# Edits to a minibinder against an archaeal elongation factor-like protein

A tyrosine on a β-strand is the only aromatic residue in a site that otherwise mixes aliphatic side chains with charged and polar ones. The target is a translation elongation factor-like protein from a Candidatus Diapherotrites archaeon, or possibly one domain of it, and the binder is a helical protein of 65 residues. All structures and binding effects described here are computed, not measured.

Target sequence: MDTENVVVEVGEVYNIKGIGIVIGAKIINGVLKPSMKASINGKNAIVRIIEDRGLKLLQARTGENVAVNLYGIERQDIQKGSQIEFT

Starting binder sequence: MSEEERRQIRAILNHAMKIIEKVAPDLNEEEIIEIIKYVMFMYKVPPTDEIVQLFLELVKEKRSQ

This is the structural model for those sequences.
Amino acid sequence: MDTENVVVEVGEVYNIKGIGIVIGAKIINGVLKPSMKASINGKNAIVRIIEDRGLKLLQARTGENVAVNLYGIERQDIQKGSQIEFT
Amino acid sequence: MSEEERRQIRAILNHAMKIIEKVAPDLNEEEIIEIIKYVMFMYKVPPTDEIVQLFLELVKEKRSQ
Repeated sequence: MDTENVVVEVGEVYNIKGIGIVIGAKIINGVLKPSMKASINGKNAIVRIIEDRGLKLLQARTGENVAVNLYGIERQDIQKGSQIEFT
Repeated sequence: MSEEERRQIRAILNHAMKIIEKVAPDLNEEEIIEIIKYVMFMYKVPPTDEIVQLFLELVKEKRSQ
């Protein structure tokens, strides 16, 4: 049962023309899923797509390293090495 | 270079080209490098300068065909 604190550590941050912000995310705690949200720099970041090795994932579990497309933020709002809590 | 490495290079290149072709036909080199690094990350390949430049050259070749 996926209960609460979904925490990711941000690796590289990419700003892909036409796609938007994508982060390399290491799942530190919990299970990350599309539609989850985080407050980043006063903005509401929404998980749009989770991908790994060319495959779109329904979720990413603790210990996985995945690409996460975030909607609602800009590159300057998010920093490499930071931790983000999603709900 | 092993057969597995050749397949991985092809997979990264193909994925990068799909993004390039779909998203923005008028991309500068810096934007292409960003796409390459992102796809390399997705396929678990460290984006060392040497390998990024290899992919940039391959992308340029593909775009000229």

At the start, the binder's second helix lays Glu34, Tyr38 and Phe41 around target Tyr14, and its end meets the target loop from Asp52 to Gly54. The end of the first helix and the following loop face target Lys17 and Ile19. Each candidate is made from, and compared with, the best design so far, called the reference.

## Candidate 1: p.Val23Met/p.Ala24Val

With p.Val23Met/p.Ala24Val, predicted affinity decreases. At the end of the first helix, Met23 keeps valine's contact with target Ile19 but trades Lys17 for Gly18. In the next loop, Val24 only grazes the lysine that alanine rests against. Looser packing around Lys17 may be the cost, though the two edits cannot be separated here.

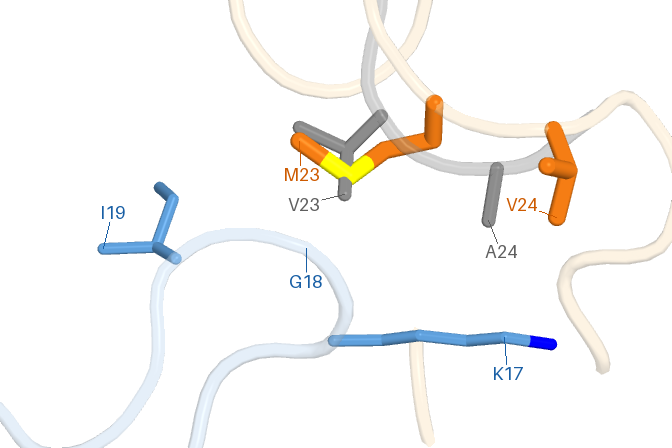
The p.Val23Met/p.Ala24Val edits beside target Lys17, Gly18 and Ile19, with old side chains in gray, new ones in orange and target residues in blue. The close-ups each come from a single predicted structure, whose polar contacts are dashed; the text goes by what most predictions agree on, which may be fewer bonds.

## Candidate 2: p.Val23His

The edit p.Val23His leaves predicted binding essentially unchanged. Histidine hydrogen-bonds to the backbone of target Lys17 and lies against Lys17 and Gly18, but gives up valine's contact with target Ile19. The polar gain and nonpolar loss may cancel, and the reference stays.

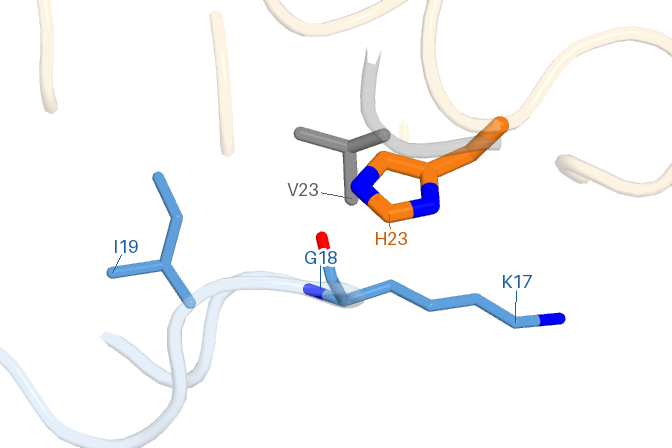
The p.Val23His edit with target Lys17, Gly18 and Ile19.

## Candidate 3: p.Leu27Phe

Computed binding goes down with p.Leu27Phe. In the loop between the first two helices, phenylalanine touches target Lys17 as leucine does, but binder Val23 loses that contact. The rigid ring adds no new partner and may crowd its neighbors.

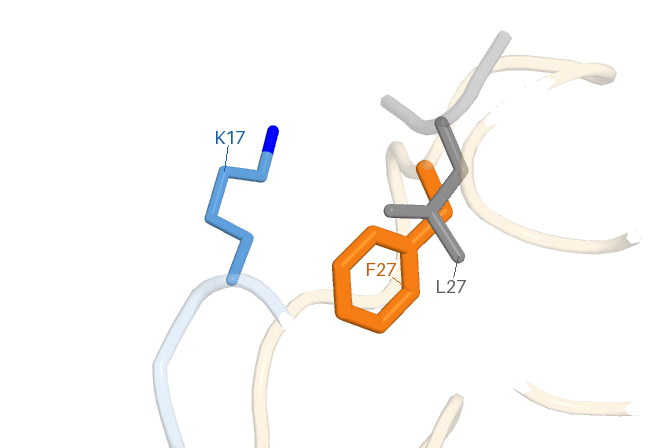
The p.Leu27Phe edit beside target Lys17.

## Candidate 4: p.Glu34Tyr/p.Met42Leu

The pair p.Glu34Tyr/p.Met42Leu comes out behind in the prediction. Tyr34 keeps glutamate's contacts with target Tyr14, Ile16 and the Asn15 backbone, but a neutral ring cannot form the salt bridge to Arg75. Leu42 retains the backbone hydrogen bond to target Arg53 while losing methionine's packing along Glu51, Asp52 and Arg53.

Binder Ile35, Tyr38 and Phe41 also lose their links to target Ile16, Glu51 and Val66, respectively. Either edit could be behind this loosening along the second helix.

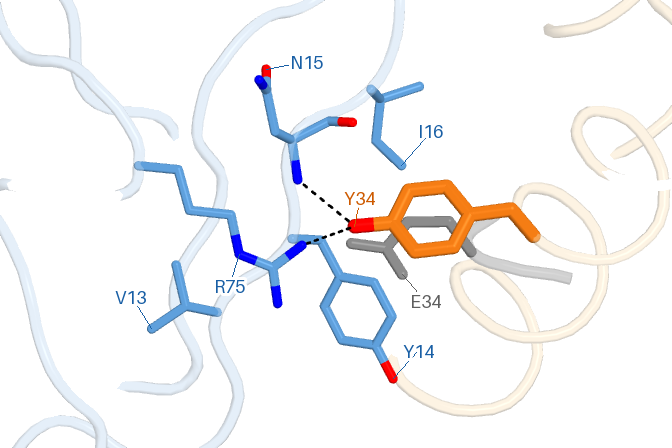
The p.Glu34Tyr edit with target Val13, Tyr14, Asn15, Ile16 and Arg75.

## Candidate 5: p.Glu31Gln

Predicted affinity holds roughly steady with p.Glu31Gln. Both side chains, early in the second helix, only brush target Lys17. The negative charge seems dispensable in this reference when a polar group of similar size replaces it. Glu31 is retained.

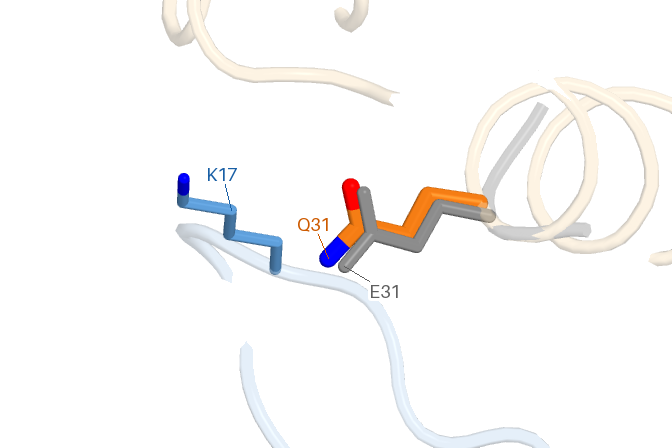
The p.Glu31Gln edit near target Lys17.

## Candidate 6: p.Ala24Leu/p.Glu34Asp

Predicted binding is reduced by p.Ala24Leu/p.Glu34Asp. Leu24 loses alanine's contact with target Lys17 and finds no stable alternative. Asp34 keeps the charge but is one methylene shorter, and only skims target Tyr14, Asn15, Ile16 and Arg75, without glutamate's hydrogen bond or salt bridge. Reach probably matters here, although either edit may account for the decline.

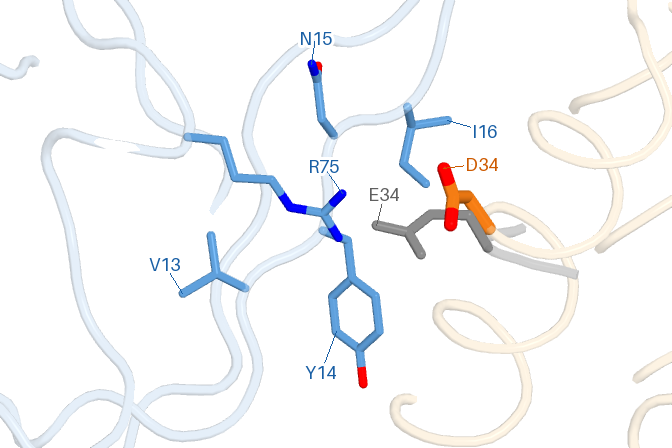
The p.Glu34Asp edit with target Val13, Tyr14, Asn15, Ile16 and Arg75.

## Candidate 7: p.Tyr43Asn

With p.Tyr43Asn, computed binding goes down. At the end of the second helix, tyrosine covers target Arg53 and Gly54, whereas asparagine makes no lasting contact. Binder Met42 also slips off target Asp52. A broad ring suits an arginine side chain and an exposed glycine backbone, and the small amide is probably too short to substitute.

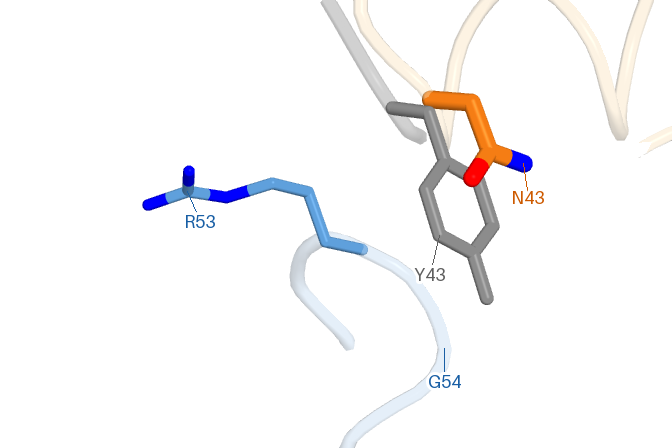
The p.Tyr43Asn edit with target Arg53 and Gly54.

## Candidate 8: p.Met42Gln

Predicted affinity increases with p.Met42Gln, and this candidate becomes the reference. Methionine, late in the second helix, lies along target Glu51, Asp52 and Arg53. Glutamine preserves the backbone-to-backbone bond with Arg53, adds hydrogen bonds to Glu51 and the backbones of Arg53 and Gly54, and touches Ala67.

Elsewhere, binder His15 reaches target Gly54, while binder Lys44 comes off Arg53. The gain plausibly arises because an amide of about methionine's length can satisfy polar groups that a thioether merely covers.

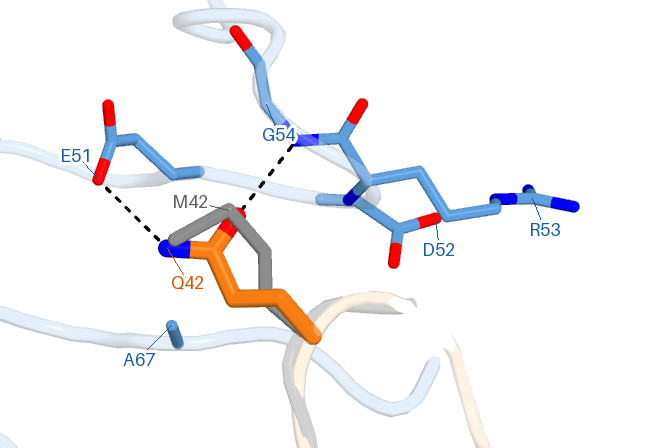
The p.Met42Gln edit with target Glu51, Asp52, Arg53, Gly54 and Ala67.

## Candidate 9: p.Ile51Asn

The edit p.Ile51Asn makes no clear difference to computed binding. This position in the binder's third helix has no persistent target contact with either side chain, which fits the outcome. The edit is not kept.

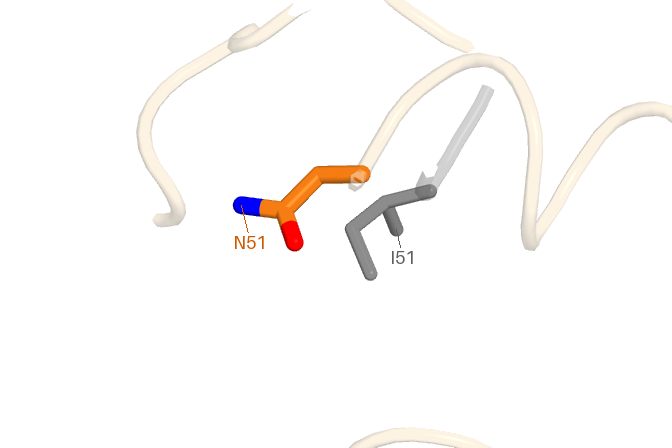
The p.Ile51Asn edit, with no target residue close enough to be drawn.

## Candidate 10: p.Glu31Leu

With p.Glu31Leu, predicted affinity decreases sharply. Leucine, like glutamate, makes only glancing contact with target Lys17, and binder Leu27 loses its packing on that lysine. So small a change in contacts does not explain the size of the drop. Since glutamine is tolerated, polarity may matter more here than charge.

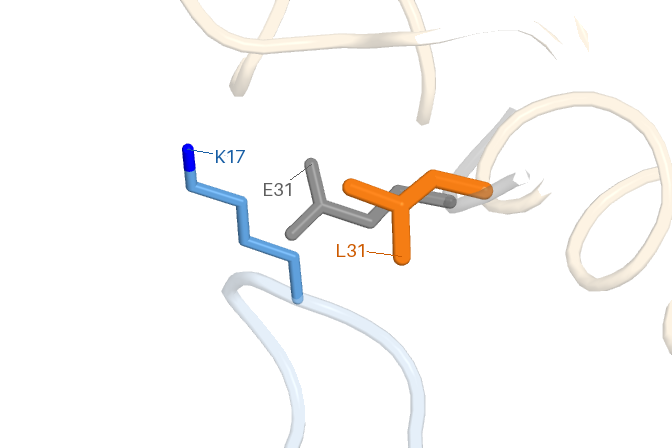
The p.Glu31Leu edit near target Lys17.

## Candidate 11: p.Leu27Ala

The p.Leu27Ala candidate comes out ahead in the prediction and is the new reference. Alanine scarcely reaches target Lys17, which leucine packs against, but binder Ala24 and Glu31 gain packing on that lysine. Binder Val23 shifts from Lys17 to target Ile19, while the binder's own Ile19 loses contact with that isoleucine.

Removing bulk may let the lysine settle closer to Glu31, which forms a salt bridge with it in this reference. That reading also fits the decline with the larger phenylalanine.

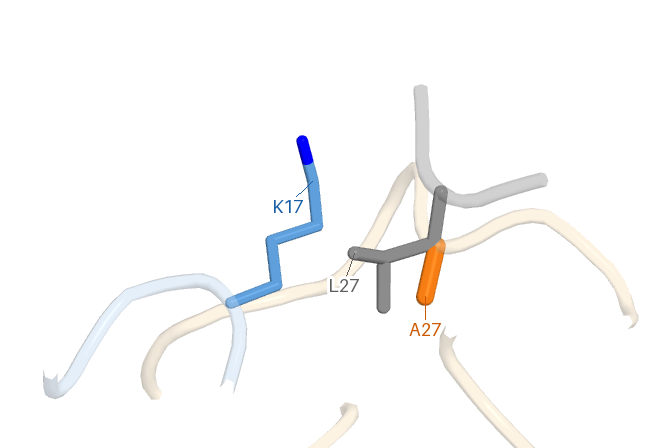
The p.Leu27Ala edit beside target Lys17.

## Candidate 12: p.Lys44Arg

Predicted binding is about the same after p.Lys44Arg, so the reference stands. In the loop after the second helix, arginine reproduces lysine's salt bridge to target Asp52 and hydrogen bond to the Asn65 backbone. It also brings its positive charge near target Arg53, and binder Phe41 loses contact with Asn65, neither at evident cost.

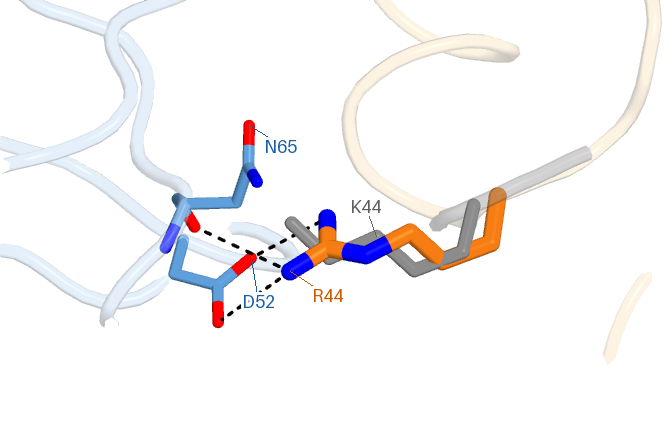
The p.Lys44Arg edit with target Asp52 and Asn65.

## Candidate 13: p.Glu31Lys/p.Phe41Ile

Computed binding goes down steeply with p.Glu31Lys/p.Phe41Ile. The complex cannot be modelled reliably, so the new contacts are unknown. In the reference, Glu31 pairs with target Lys17, and Phe41 spans target Tyr14, Gly24, Asn65, Val66 and Ala67. A lysine could repel Lys17, and isoleucine could underfill the space left open by the small glycine and alanine. Neither explanation is tested on its own.

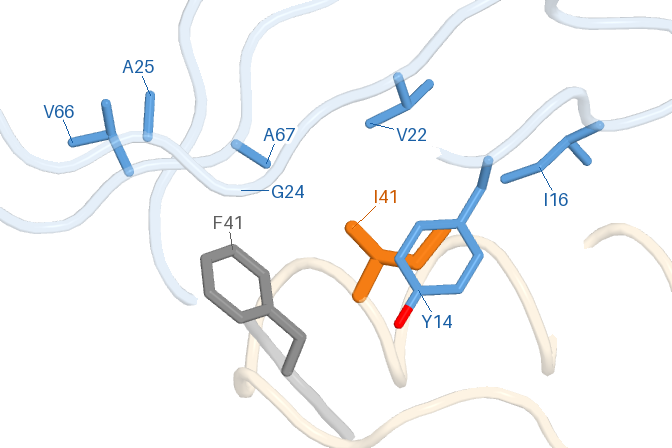
The p.Phe41Ile edit with target Tyr14, Ile16, Val22, Gly24, Ala25, Val66 and Ala67.

## Candidate 14: p.Glu4Lys/p.Phe55Thr

The pair p.Glu4Lys/p.Phe55Thr finishes about level in the prediction and is not adopted. The positions lie in the first and third helices, and neither engages the target before or after. Binder Glu34 loses its packing on target Ile16, apparently without penalty.

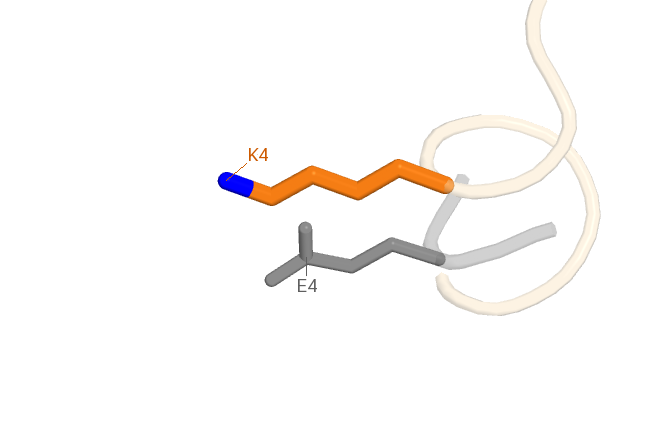
The p.Glu4Lys edit, with the old binder laid onto the new pose and no target residue close enough to be drawn.

## Candidate 15: p.Ala24Val

On its own, p.Ala24Val reduces predicted binding. Valine still meets target Lys17, as alanine does, but binder Val23 loses target Ile19. A branched side chain may fit this loop poorly and displace its neighbor, consistent with both earlier pairs that enlarge position 24.

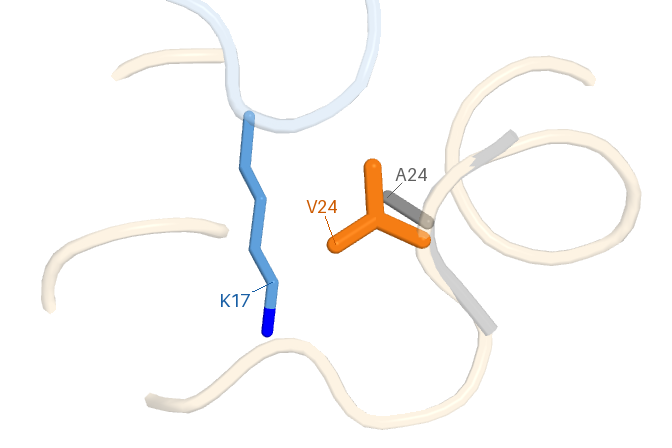
The p.Ala24Val edit beside target Lys17.

## Candidate 16: p.Val23His/p.Lys44Arg

Predicted binding is improved by p.Val23His/p.Lys44Arg, and both edits pass into the reference. His23 rests on target Gly18 and Ile19, as valine does here. Arg44 keeps lysine's bonds to target Asp52 and the Asn65 backbone, while approaching the like-charged Arg53. Binder Glu34 and Phe41 lose contact with target Ile16 and Asn65, respectively.

These contacts do not account for the gain. Each edit is neutral alone, though histidine was tried only on the starting design, so the benefit may depend on the combination or on the intervening edits.

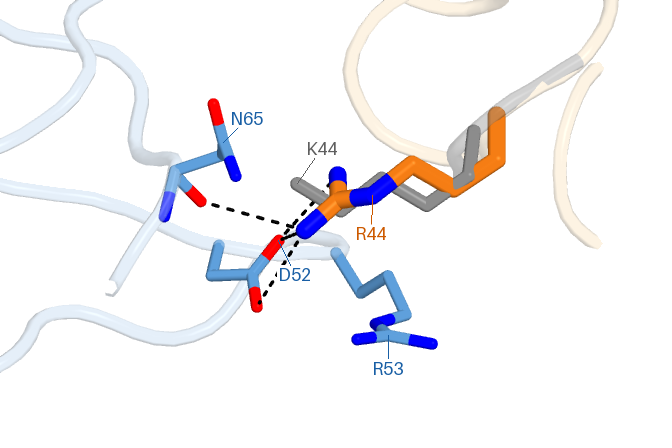
The p.Lys44Arg edit with target Asp52, Arg53 and Asn65.

## Candidate 17: p.Tyr38Ile

The p.Tyr38Ile candidate comes out far behind in the prediction. In the middle of the second helix, isoleucine still touches target Tyr14, Ile16, Val22 and Ala67, but lacks tyrosine's hydrogen bond to Glu51. Binder Glu34 and Phe41 both lose target Tyr14, and Phe41 also loses Ala67.

New contacts from binder Lys37 to Tyr14, and from Gln42 to Glu51 and Asp52, do not compensate. The tyrosine probably both anchors the helix through its hydroxyl and holds its neighbors in place through its shape.

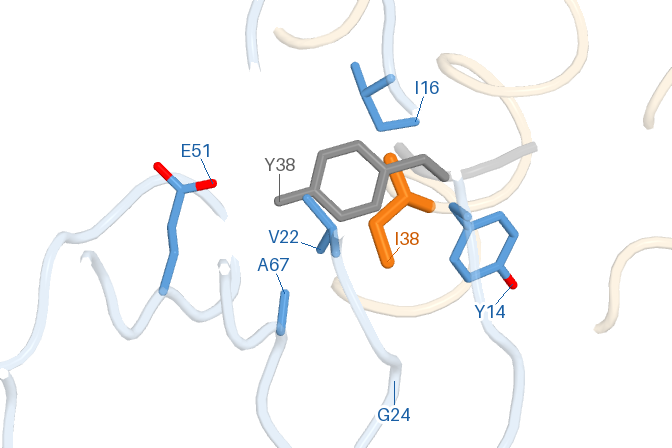
The p.Tyr38Ile edit with target Tyr14, Ile16, Val22, Gly24, Glu51 and Ala67.

## The resulting design

The best design overall is candidate 16, which carries p.Val23His/p.Leu27Ala/p.Met42Gln/p.Lys44Arg relative to the start. Its predicted binding is greatly improved over the starting binder, and its interface is modelled with confidence.

Final binder sequence: MSEEERRQIRAILNHAMKIIEKHAPDANEEEIIEIIKYVMFQYRVPPTDEIVQLFLELVKEKRSQ

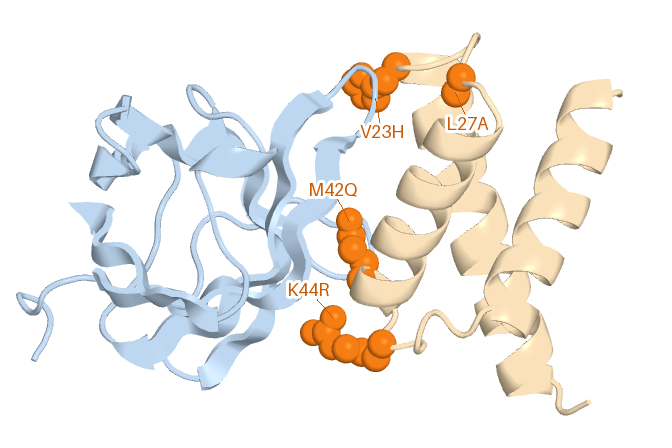
The whole final complex, with the target in pale blue, the binder in pale orange and side chains that differ from the start as orange spheres.

## What the predictions favor

The binder's second helix carries most of the interface. The predictions favor Tyr38 on the nonpolar patch around target Tyr14, with its hydroxyl reaching Glu51, and disfavor isoleucine in its place. Beside it, Phe41 covers target Gly24, Val66 and Ala67, and Glu34 has the length and charge to reach Arg75. The case for these two is less certain, since each is changed only in paired edits.

Along target Glu51 to Gly54, the predictions favor a hydrogen-bonding glutamine at binder position 42 and a broad ring, rather than a short amide, at 43. A positive side chain at 44 pairs with target Asp52.

Around target Lys17, they favor small residues at binder positions 24 and 27 and a polar one at 31. In the final model, binder Asp26 and Glu31 both form salt bridges with this lysine, and His23, favored in combination with Arg44, covers target Gly18 and Ile19. Added bulk at 24 or 27 and leucine at 31 are best avoided, while the edits tried away from the interface bring no predicted benefit.